# Side-chain chemistry between a minibinder and a HIT family hydrolase

The target is a HIT (histidine triad) family hydrolase from Lysinibacillus, possibly a single domain of the full protein. Its binding site combines strands bearing nonpolar residues and histidines, a short helical stretch with acidic side chains, and several surrounding loops.

Target sequence: MEECFICNKHAGNIQASGVMIYEDEYVYVGHIDSDGAPNYLGHIMIDLKRHAPTLGDMTIEEAQAFGVIMARVSKAIMECEKAEHIYALVSGNSVPHLHMHLVPRYPNTPKQYWGPNDVYDWEDAPMGDNSEVVKVCTRIRSYLENNADE

The starting design is a minibinder of 74 residues: MAIELSEKQEELFKRLVKRAKNFDLSLSEIERRAKKISDDGEMDMEDFFEKAEELRFELEVDEDGYITEARKVR

This is the structural model for those sequences.
């Protein structure tokens, strides 16, 4: 769909400032892009490349690729960035194109801020600029490359 | 006239504006969180939109009450 931001991003019609971590024929994984505002470090998005509006619209091959990368990236965030928990959320109210948030919870996050959205309410949440995002993504990408299937 | 926020409250407010879009928050959920940011829970949804405009955010709201765009102007 030409009006879909995610479709336009993967077709190269919109310049996205997020940092890519992984890509194959079915999925794209990158850090969230806040248009120049600081980012919650490690907040990662998984997009299905094909325009499918909901989880139930995936083919078997797509679901296998999506599920595998979801698990691999979650482990990479925990190992590389020392997250103790990964929240996963599929929404789609504004863009009906399947994408999943992976949001880390770091050690010392007060319990009142536990949740995929609630971690942003923590004044001391680890927010970073683009250079810090690049470093996070580089570590995660390297982990995925070093732990690729055999 | 927009409600005054401290520098730290303003930072949390800007995060809320971005989250409102990125997490597809309902207006009631936005208001609940905005009240936690403001002194004595004084910020309602009208105050939220006014402060966002003062801080140069352009917001679009769909017919179901979700913020679909939260673009910083400038």
């Amino acid at each position: 769909m030409e009006e879909c931001f995610i479709c336009n991003k993967h077709a190269g019609n919109i310049q996205a400032s997020g940092v890519m971590i992984y890509e194959d024929e079915y999925v794209y994984v990158g850090h969230i892009d806040s248009d120049g505002a600081p980012n919650y470090l490690g907040h990662i998005m998984i997009d299905l490349k094909r325009h499918a509006p909901t989880l139930g619209d995936m083919t078997i091959e797509e679901a296998q690729a999506f599920g595998v990368i979801m698990a691999r990236v979650s482990k990479a965030i925990m190992e590389c960035e020392k997250a103790e928990h990964i929240y996963a959320l599929v929404s789609g109210n504004s863009v009906p194109h399947l994408h999943m948030h992976l949001v880390p919870r770091y050690p010392n996050t007060p319990k009142q801020y536990w949740g995929p959205n609630d971690v942003y309410d923590w004044e001391d949440a680890p927010m970073g600029d683009n250079s810090e995002v690049v470093k996070v993504c580089t570590r995660i990408r390297s982990y995925l490359e070093n732990n690729a299937d055999e | 006239m927009a409600i005054e926020l401290s520098e730290k409250q303003e930072e949390l407010f800007k995060r809320l504006v971005k989250r409102a879009k990125n997490f597809d928050l309902s207006l009631s959920e936005i208001e609940r969180r905005a009240k936690k940011i403001s002194d004595d829970g004084e910020m309602d949804m009208e105050d939220f939109f006014e402060k966002a405009e003062e801080l140069r955010f352009e917001l679009e709201v769909d017919e179901d009450g979700y913020i679909t765009e939260a673009r910083k102007v400038r």

Every structure described here, and every gain, loss or lack of change in binding, is a computational estimate and not a measurement. Each design makes one mutation in the parent sequence, meaning the best binder so far, and is compared with that parent.

## The polar contacts and the binder's periphery

D24K replaces an aspartate in a binder loop that hydrogen-bonds to target S91 and S94 and to the backbone of G92 and N93. Evaluated for its effect on binding, the mutation is predicted to be unfavorable. The binder can no longer be placed reliably, so there are no new contacts to inspect. A compact carboxylate is good at accepting hydrogen bonds from hydroxyls and backbone amides, and a long, positive lysine probably cannot take over that role.

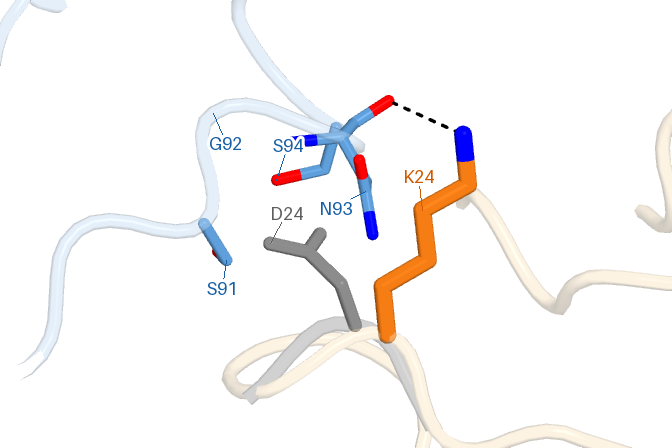
D24K beside target S91, G92, N93 and S94, with the old side chain in gray, the new one in orange and target residues in blue. Each close-up shows one of several predicted models, with close polar atoms joined by dashes; the text follows the consensus of the predictions, so the two can differ.

R15K changes an arginine in binder helix 1 that hydrogen-bonds to the backbone of target Y120, W122 and E123 and rests against M127. Incorporating it is expected to reduce affinity sharply. The model settles on no dependable arrangement of the complex. Since lysine keeps the charge, the likely loss is arginine's flat guanidinium group, which can donate hydrogen bonds to several carbonyls across a broad front.

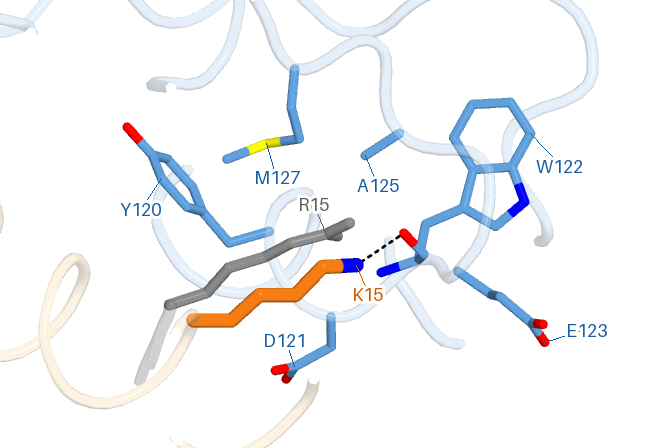
R15K with target Y120, W122, E123 and M127.

R33K makes the same exchange in binder helix 2, where the arginine touches target N117 and forms salt bridges with D118 and D121. For this binder, the mutation helps predicted binding, and the design becomes the parent sequence. Lysine keeps the salt bridges and gives up the N117 contact, while binder D24 gains contact with target G92. The slimmer cation may fit more easily against these aspartates.

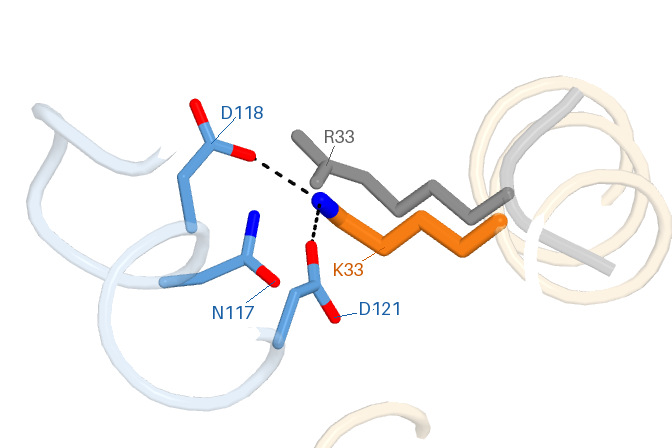
R33K with target N117, D118 and D121.

R56G removes the side chain from a binder loop residue that has no lasting contact with the target. In short, the prediction is better binding, and R56G joins R33K in the parent sequence. Glycine makes no lasting contact either, and binder D24 loses some of its contacts with target S91, G92 and N93. The contacts do not explain the gain, although glycine's backbone freedom might suit the loop.

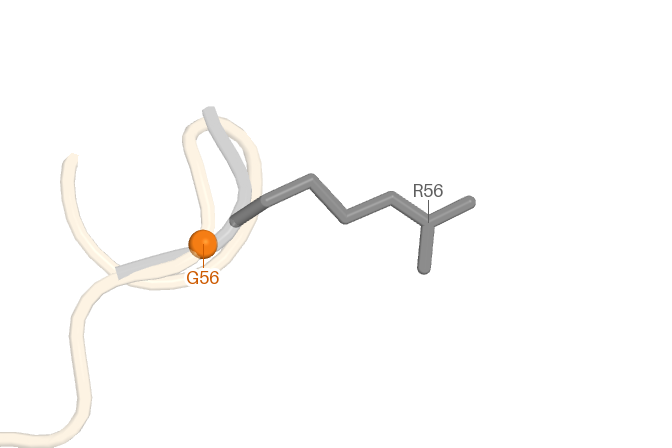
R56G, with no target residue near enough to draw.

K36L puts a nonpolar residue in binder helix 2, replacing a lysine that does not consistently reach the target. We can annotate it as probably neutral for modelled binding, and the parent keeps K36. Leucine does not engage the target either, which is presumably why the change matters so little.

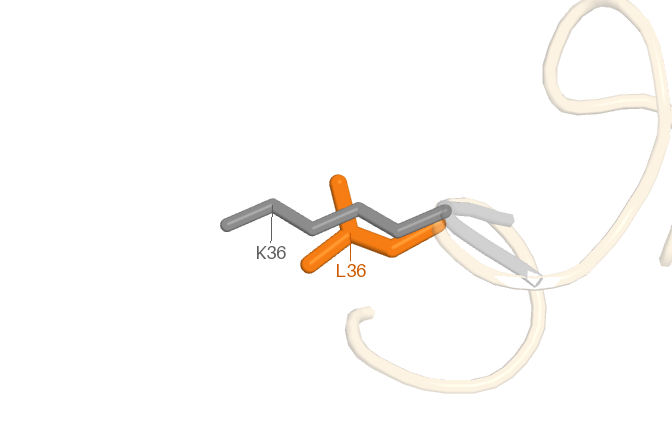
K36L, with no target residue within drawing range.

E11K reverses a charge in binder helix 1, where the glutamate only grazes target P38 and M127. When its effect on binding is computed, the call is neutral, so E11 stays. The lysine does form a salt bridge with target E123. An ion pair at the edge of an interface competes with water, which may be why this one brings no clear benefit.

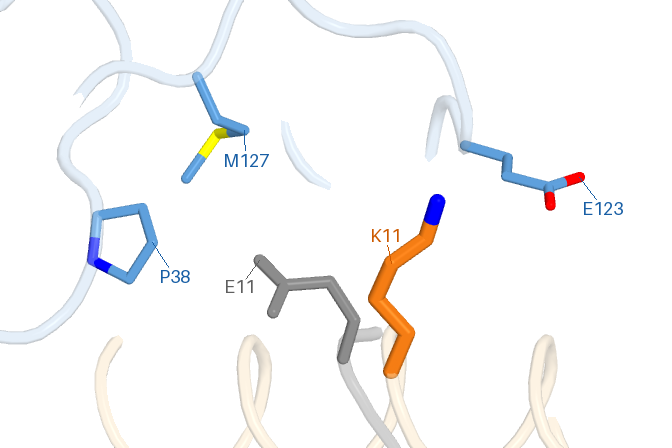
E11K with target P38, E123 and M127.

## The acidic stretch and the neighboring pocket

K33E puts an acid in place of the binder lysine that pairs with target D118 and D121. Introducing it is predicted to lower affinity greatly. No trustworthy bound structure emerges, but the likely cause is simple: a negative side chain would face negative partners, turning attraction into repulsion.

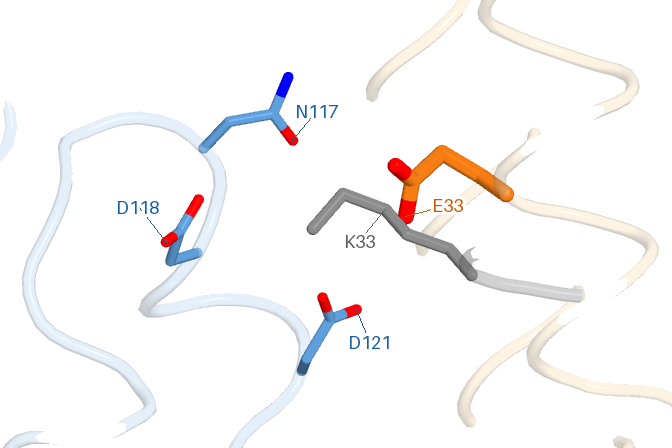
E33 replacing K33 (K33E), with target N117, D118 and D121.

F23I alters a phenylalanine at the end of binder helix 1, which sits in a pocket formed by target H43, L89, V103, P116, N117 and Y120. For this binder, the mutation severely hinders modelled binding. Isoleucine reaches only H43 and Y120, and binder R15, R19 and D24 also lose contacts, although binder K33 gains a hydrogen bond to the target N117 backbone. Being hydrophobic is apparently not enough, and the pocket seems to need the reach and flat shape of the ring.

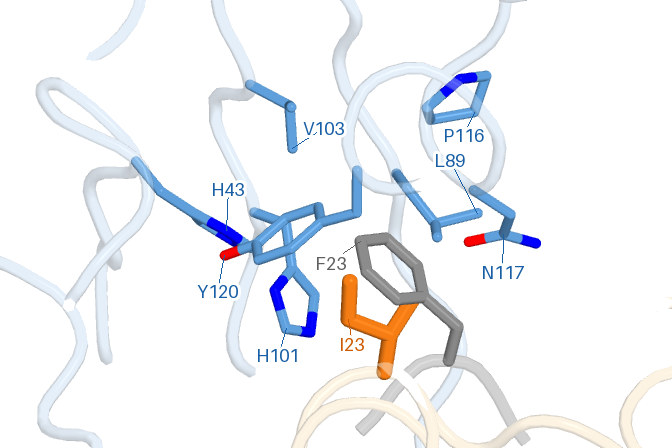
F23I among target H43, L89, H101, V103, P116, N117 and Y120.

K33R returns arginine to the binder position where lysine bridges to target D118 and D121, now with G56 present. The short version is that binding is expected to be worse, and K33 stays. Arginine keeps the salt bridges and touches target N117 again. Meanwhile, binder D24 loses hydrogen bonds to target S91 and the S94 backbone, and gains one from its own backbone to N93. The result agrees with the earlier comparison and suggests that the bulkier cation subtly changes how the binder sits.

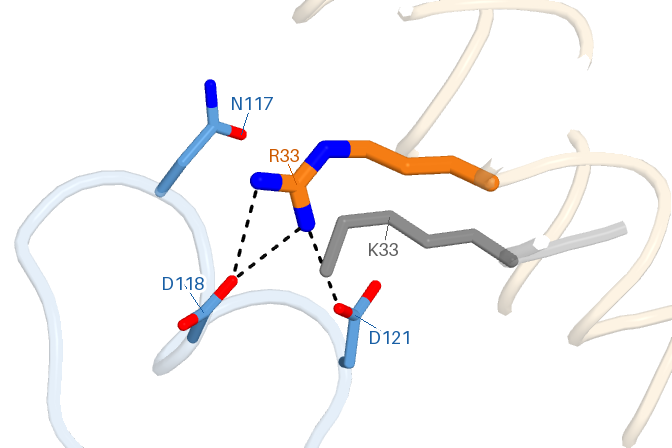
K33R beside target N117, D118 and D121.

R15F substitutes an aromatic ring for the binder arginine, which in this parent hydrogen-bonds to the backbone of target Y120 and W122 and lies against Y120 and M127. The prediction marks this design as a much worse binder, and its position on the target is uncertain. Phenylalanine offers a flat surface but no side-chain donors. Taken with R15K, this suggests that neither shape nor charge alone replaces arginine's hydrogen bonding.

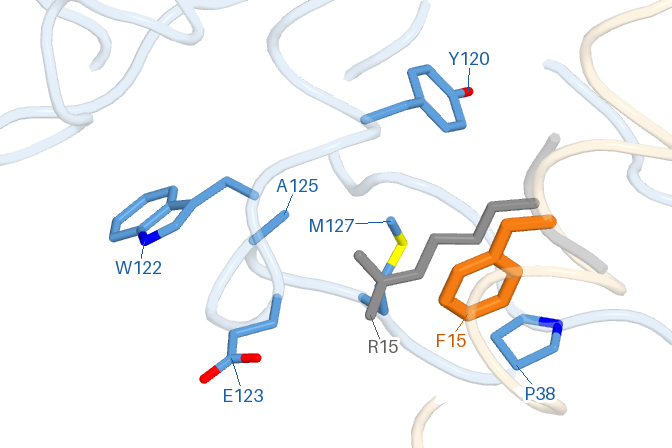
R15F with target P38, Y120, W122, E123 and M127.

N22M changes an asparagine in binder helix 1 that touches target I32 and hydrogen-bonds through its backbone to H101. Assessed for predicted binding, the mutation is favorable, and the parent sequence now carries N22M, R33K and R56G. Methionine preserves those interactions and adds packing against target H43, M45 and H101. Its long, flexible, nonpolar side chain probably fills space that asparagine leaves open.

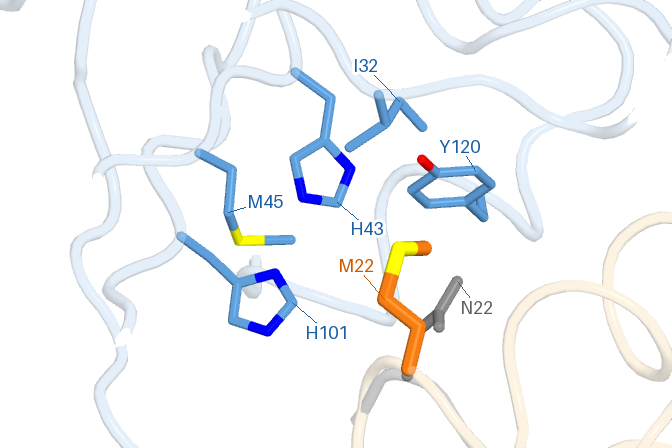
N22M with target I32, H43, M45, H101 and Y120.

## Helix 1 and the surrounding target loops

K21Y replaces a lysine in binder helix 1 that leans on target S94. Incorporating the tyrosine is expected to reduce affinity, so K21 remains. The ring still touches S94, and several other binder residues adjust: K18 trades contact with target A37 for a salt bridge with D35, R15 gains contact with target Y120, and R19 hydrogen-bonds to the target N117 backbone. These changes do not account for the decline, a reminder that added contacts need not make a better design.

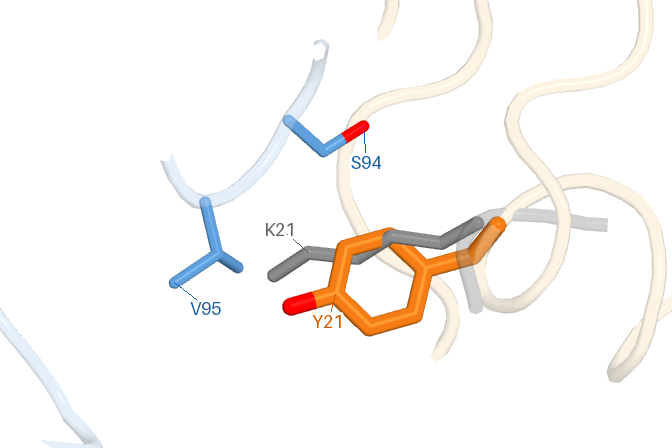
K21Y with target S94 and V95.

L12R introduces a positive charge where a leucine of binder helix 1 rests against target D121. In this binder, the mutation is predicted to hinder binding strongly. Arginine hydrogen-bonds to the D121 backbone and touches target E123, but forms a salt bridge with neither. Binder K8 loses contact with target E123, as does binder K21 with target S94. A long cation may crowd the binder's nearby K8 and R15, whereas leucine fits without adding charge.

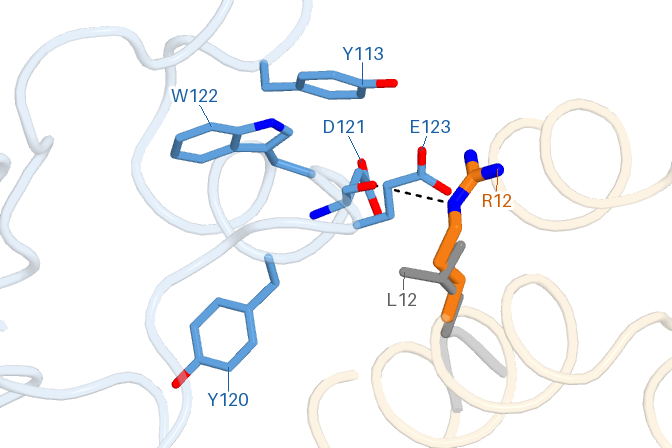
L12R with target Y113, Y120, D121, W122 and E123.

K18H exchanges a binder lysine that hydrogen-bonds to the backbone of target S34 and touches A37. Our annotation is probably no change in computed binding, and the parent keeps K18. Histidine lies against both S34 and A37 without the hydrogen bond. The new packing may offset the lost bond, or both may contribute little.

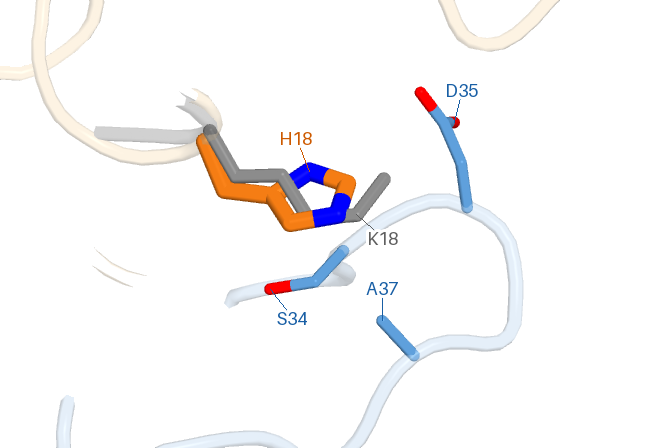
K18H with target S34, D35 and A37.

## Across the site, from the aspartates to the serine loop

K33L places an uncharged side chain where the binder lysine forms salt bridges with target D118 and D121. Evaluated for binding, it receives a strongly unfavorable prediction. Leucine only brushes target N117 and D121, and contacts shift elsewhere, including the loss of the hydrogen bond from binder D24 to target S91. Since leucine introduces no charge repulsion, the result implies that the positive charge is valuable in itself.

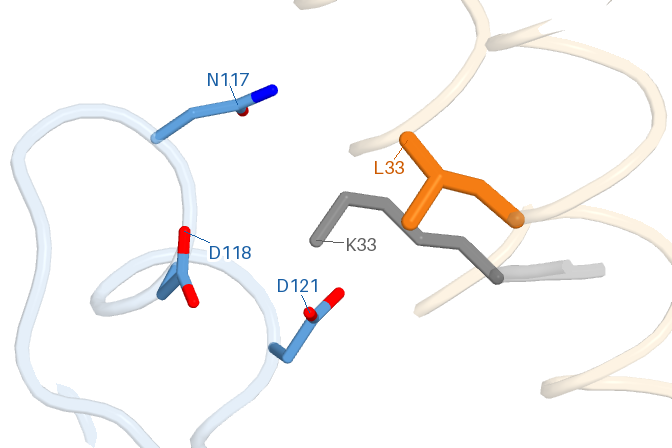
K33L with target N117, D118 and D121.

M22V shortens the binder methionine that nestles among target I32, H43, M45 and H101. Making this substitution is predicted to weaken affinity. Valine retains the backbone hydrogen bond to H101 but none of the packing. Binder K18, K21 and L25 also lose contacts, while binder K33 gains a hydrogen bond to target N117. With both valine and asparagine ranking below methionine, reach appears to matter here, beyond nonpolar character alone.

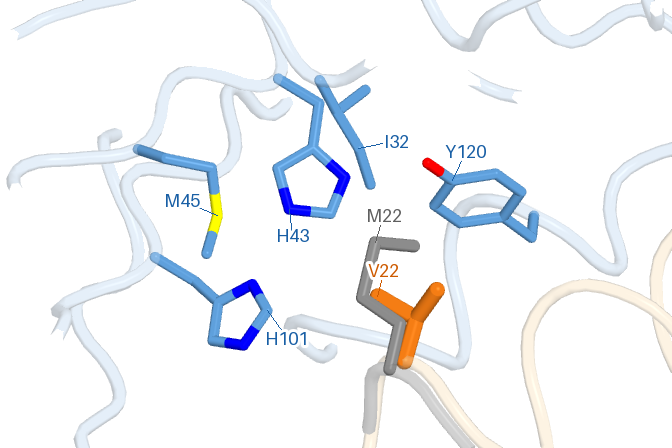
M22V with target I32, H43, M45, H101 and Y120.

D24Y puts a large aromatic residue in place of the binder aspartate, which hydrogen-bonds to target S91 and S94 and to the backbone of G92, N93 and S94. For this binder, the mutation greatly hinders computed binding. Tyrosine lies against N93 and S94 with none of those bonds. Binder M22 also loses its contact with target H43 and its backbone bond to H101, and binder K21 leaves target S94. As with D24K, the likely lesson is that this target loop suits a small, negative acceptor.

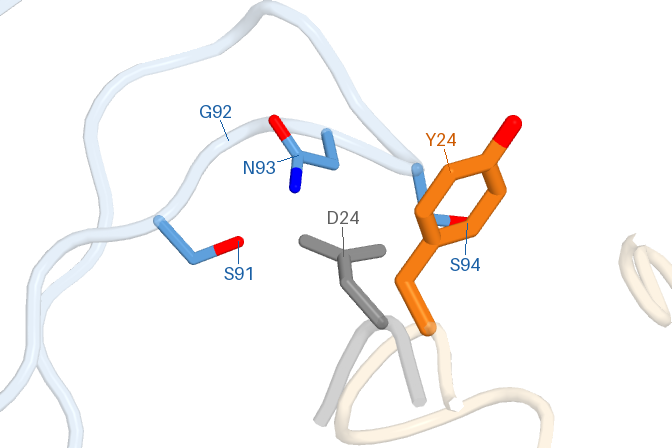
D24Y with target S91, G92, N93 and S94.

K33D swaps the binder lysine paired with target D118 and D121 for a short acid. The prediction labels this design a far worse binder, and the parent is unchanged. The salt bridges disappear, and the new carboxylate sits close to that of target D121. Binder Y66 gains contact with target N93 and S94, while binder K18, K21 and M22 lose contacts. Lost attraction, probably compounded by repulsion, fits the results for glutamate and leucine at this position.

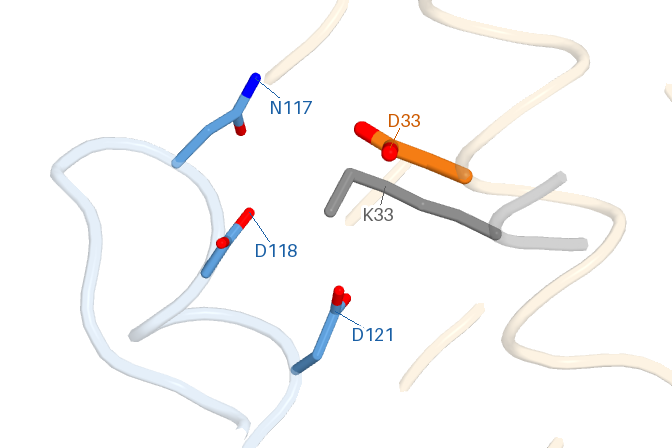
K33D with target N117, D118 and D121.

## The whole interface

The best design carries N22M, R33K and R56G. Its predicted binding is far better than that of the starting design, and its interface is modelled with confidence.

Its sequence is: MAIELSEKQEELFKRLVKRAKMFDLSLSEIERKAKKISDDGEMDMEDFFEKAEELGFELEVDEDGYITEARKVR

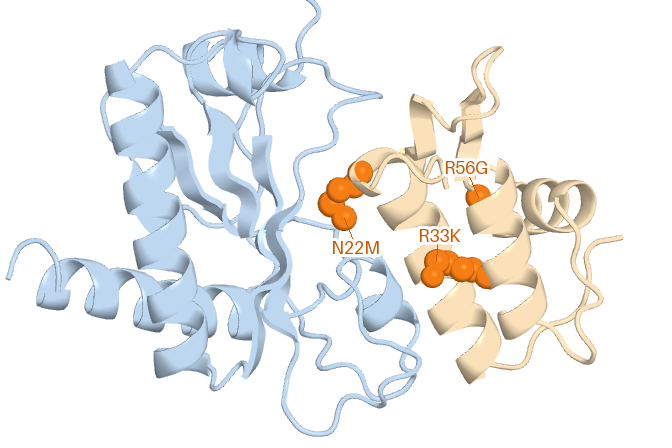
The whole final complex, with the target in pale blue, the binder in pale orange and the side chains that differ from the start as orange spheres.

The predictions favor a binder that combines well-fitted packing with specific polar contacts. Binder position 23 does better with phenylalanine than with isoleucine in the pocket around target L89, V103 and Y120. Beside it, position 22 favors the long, nonpolar methionine, which reaches target I32, H43, M45 and H101. Binder position 15 calls for arginine to donate hydrogen bonds to the target backbone, and position 24 for aspartate to accept them from the target's S91 to S94 loop. Binder position 33 needs a positive charge facing target D118 and D121, with lysine preferred over arginine.

Elsewhere on the binder, the predictions favor leucine over arginine at 12, lysine over tyrosine at 21 and, for unclear reasons, glycine over arginine at 56. Positions 11, 18 and 36 tolerate the substitutions tried. The changes they advise against are shortening the side chains at 22 or 23, replacing the hydrogen-bonding groups at 15 or 24, adding a bulky cation at 12, and removing or reversing the charge at 33.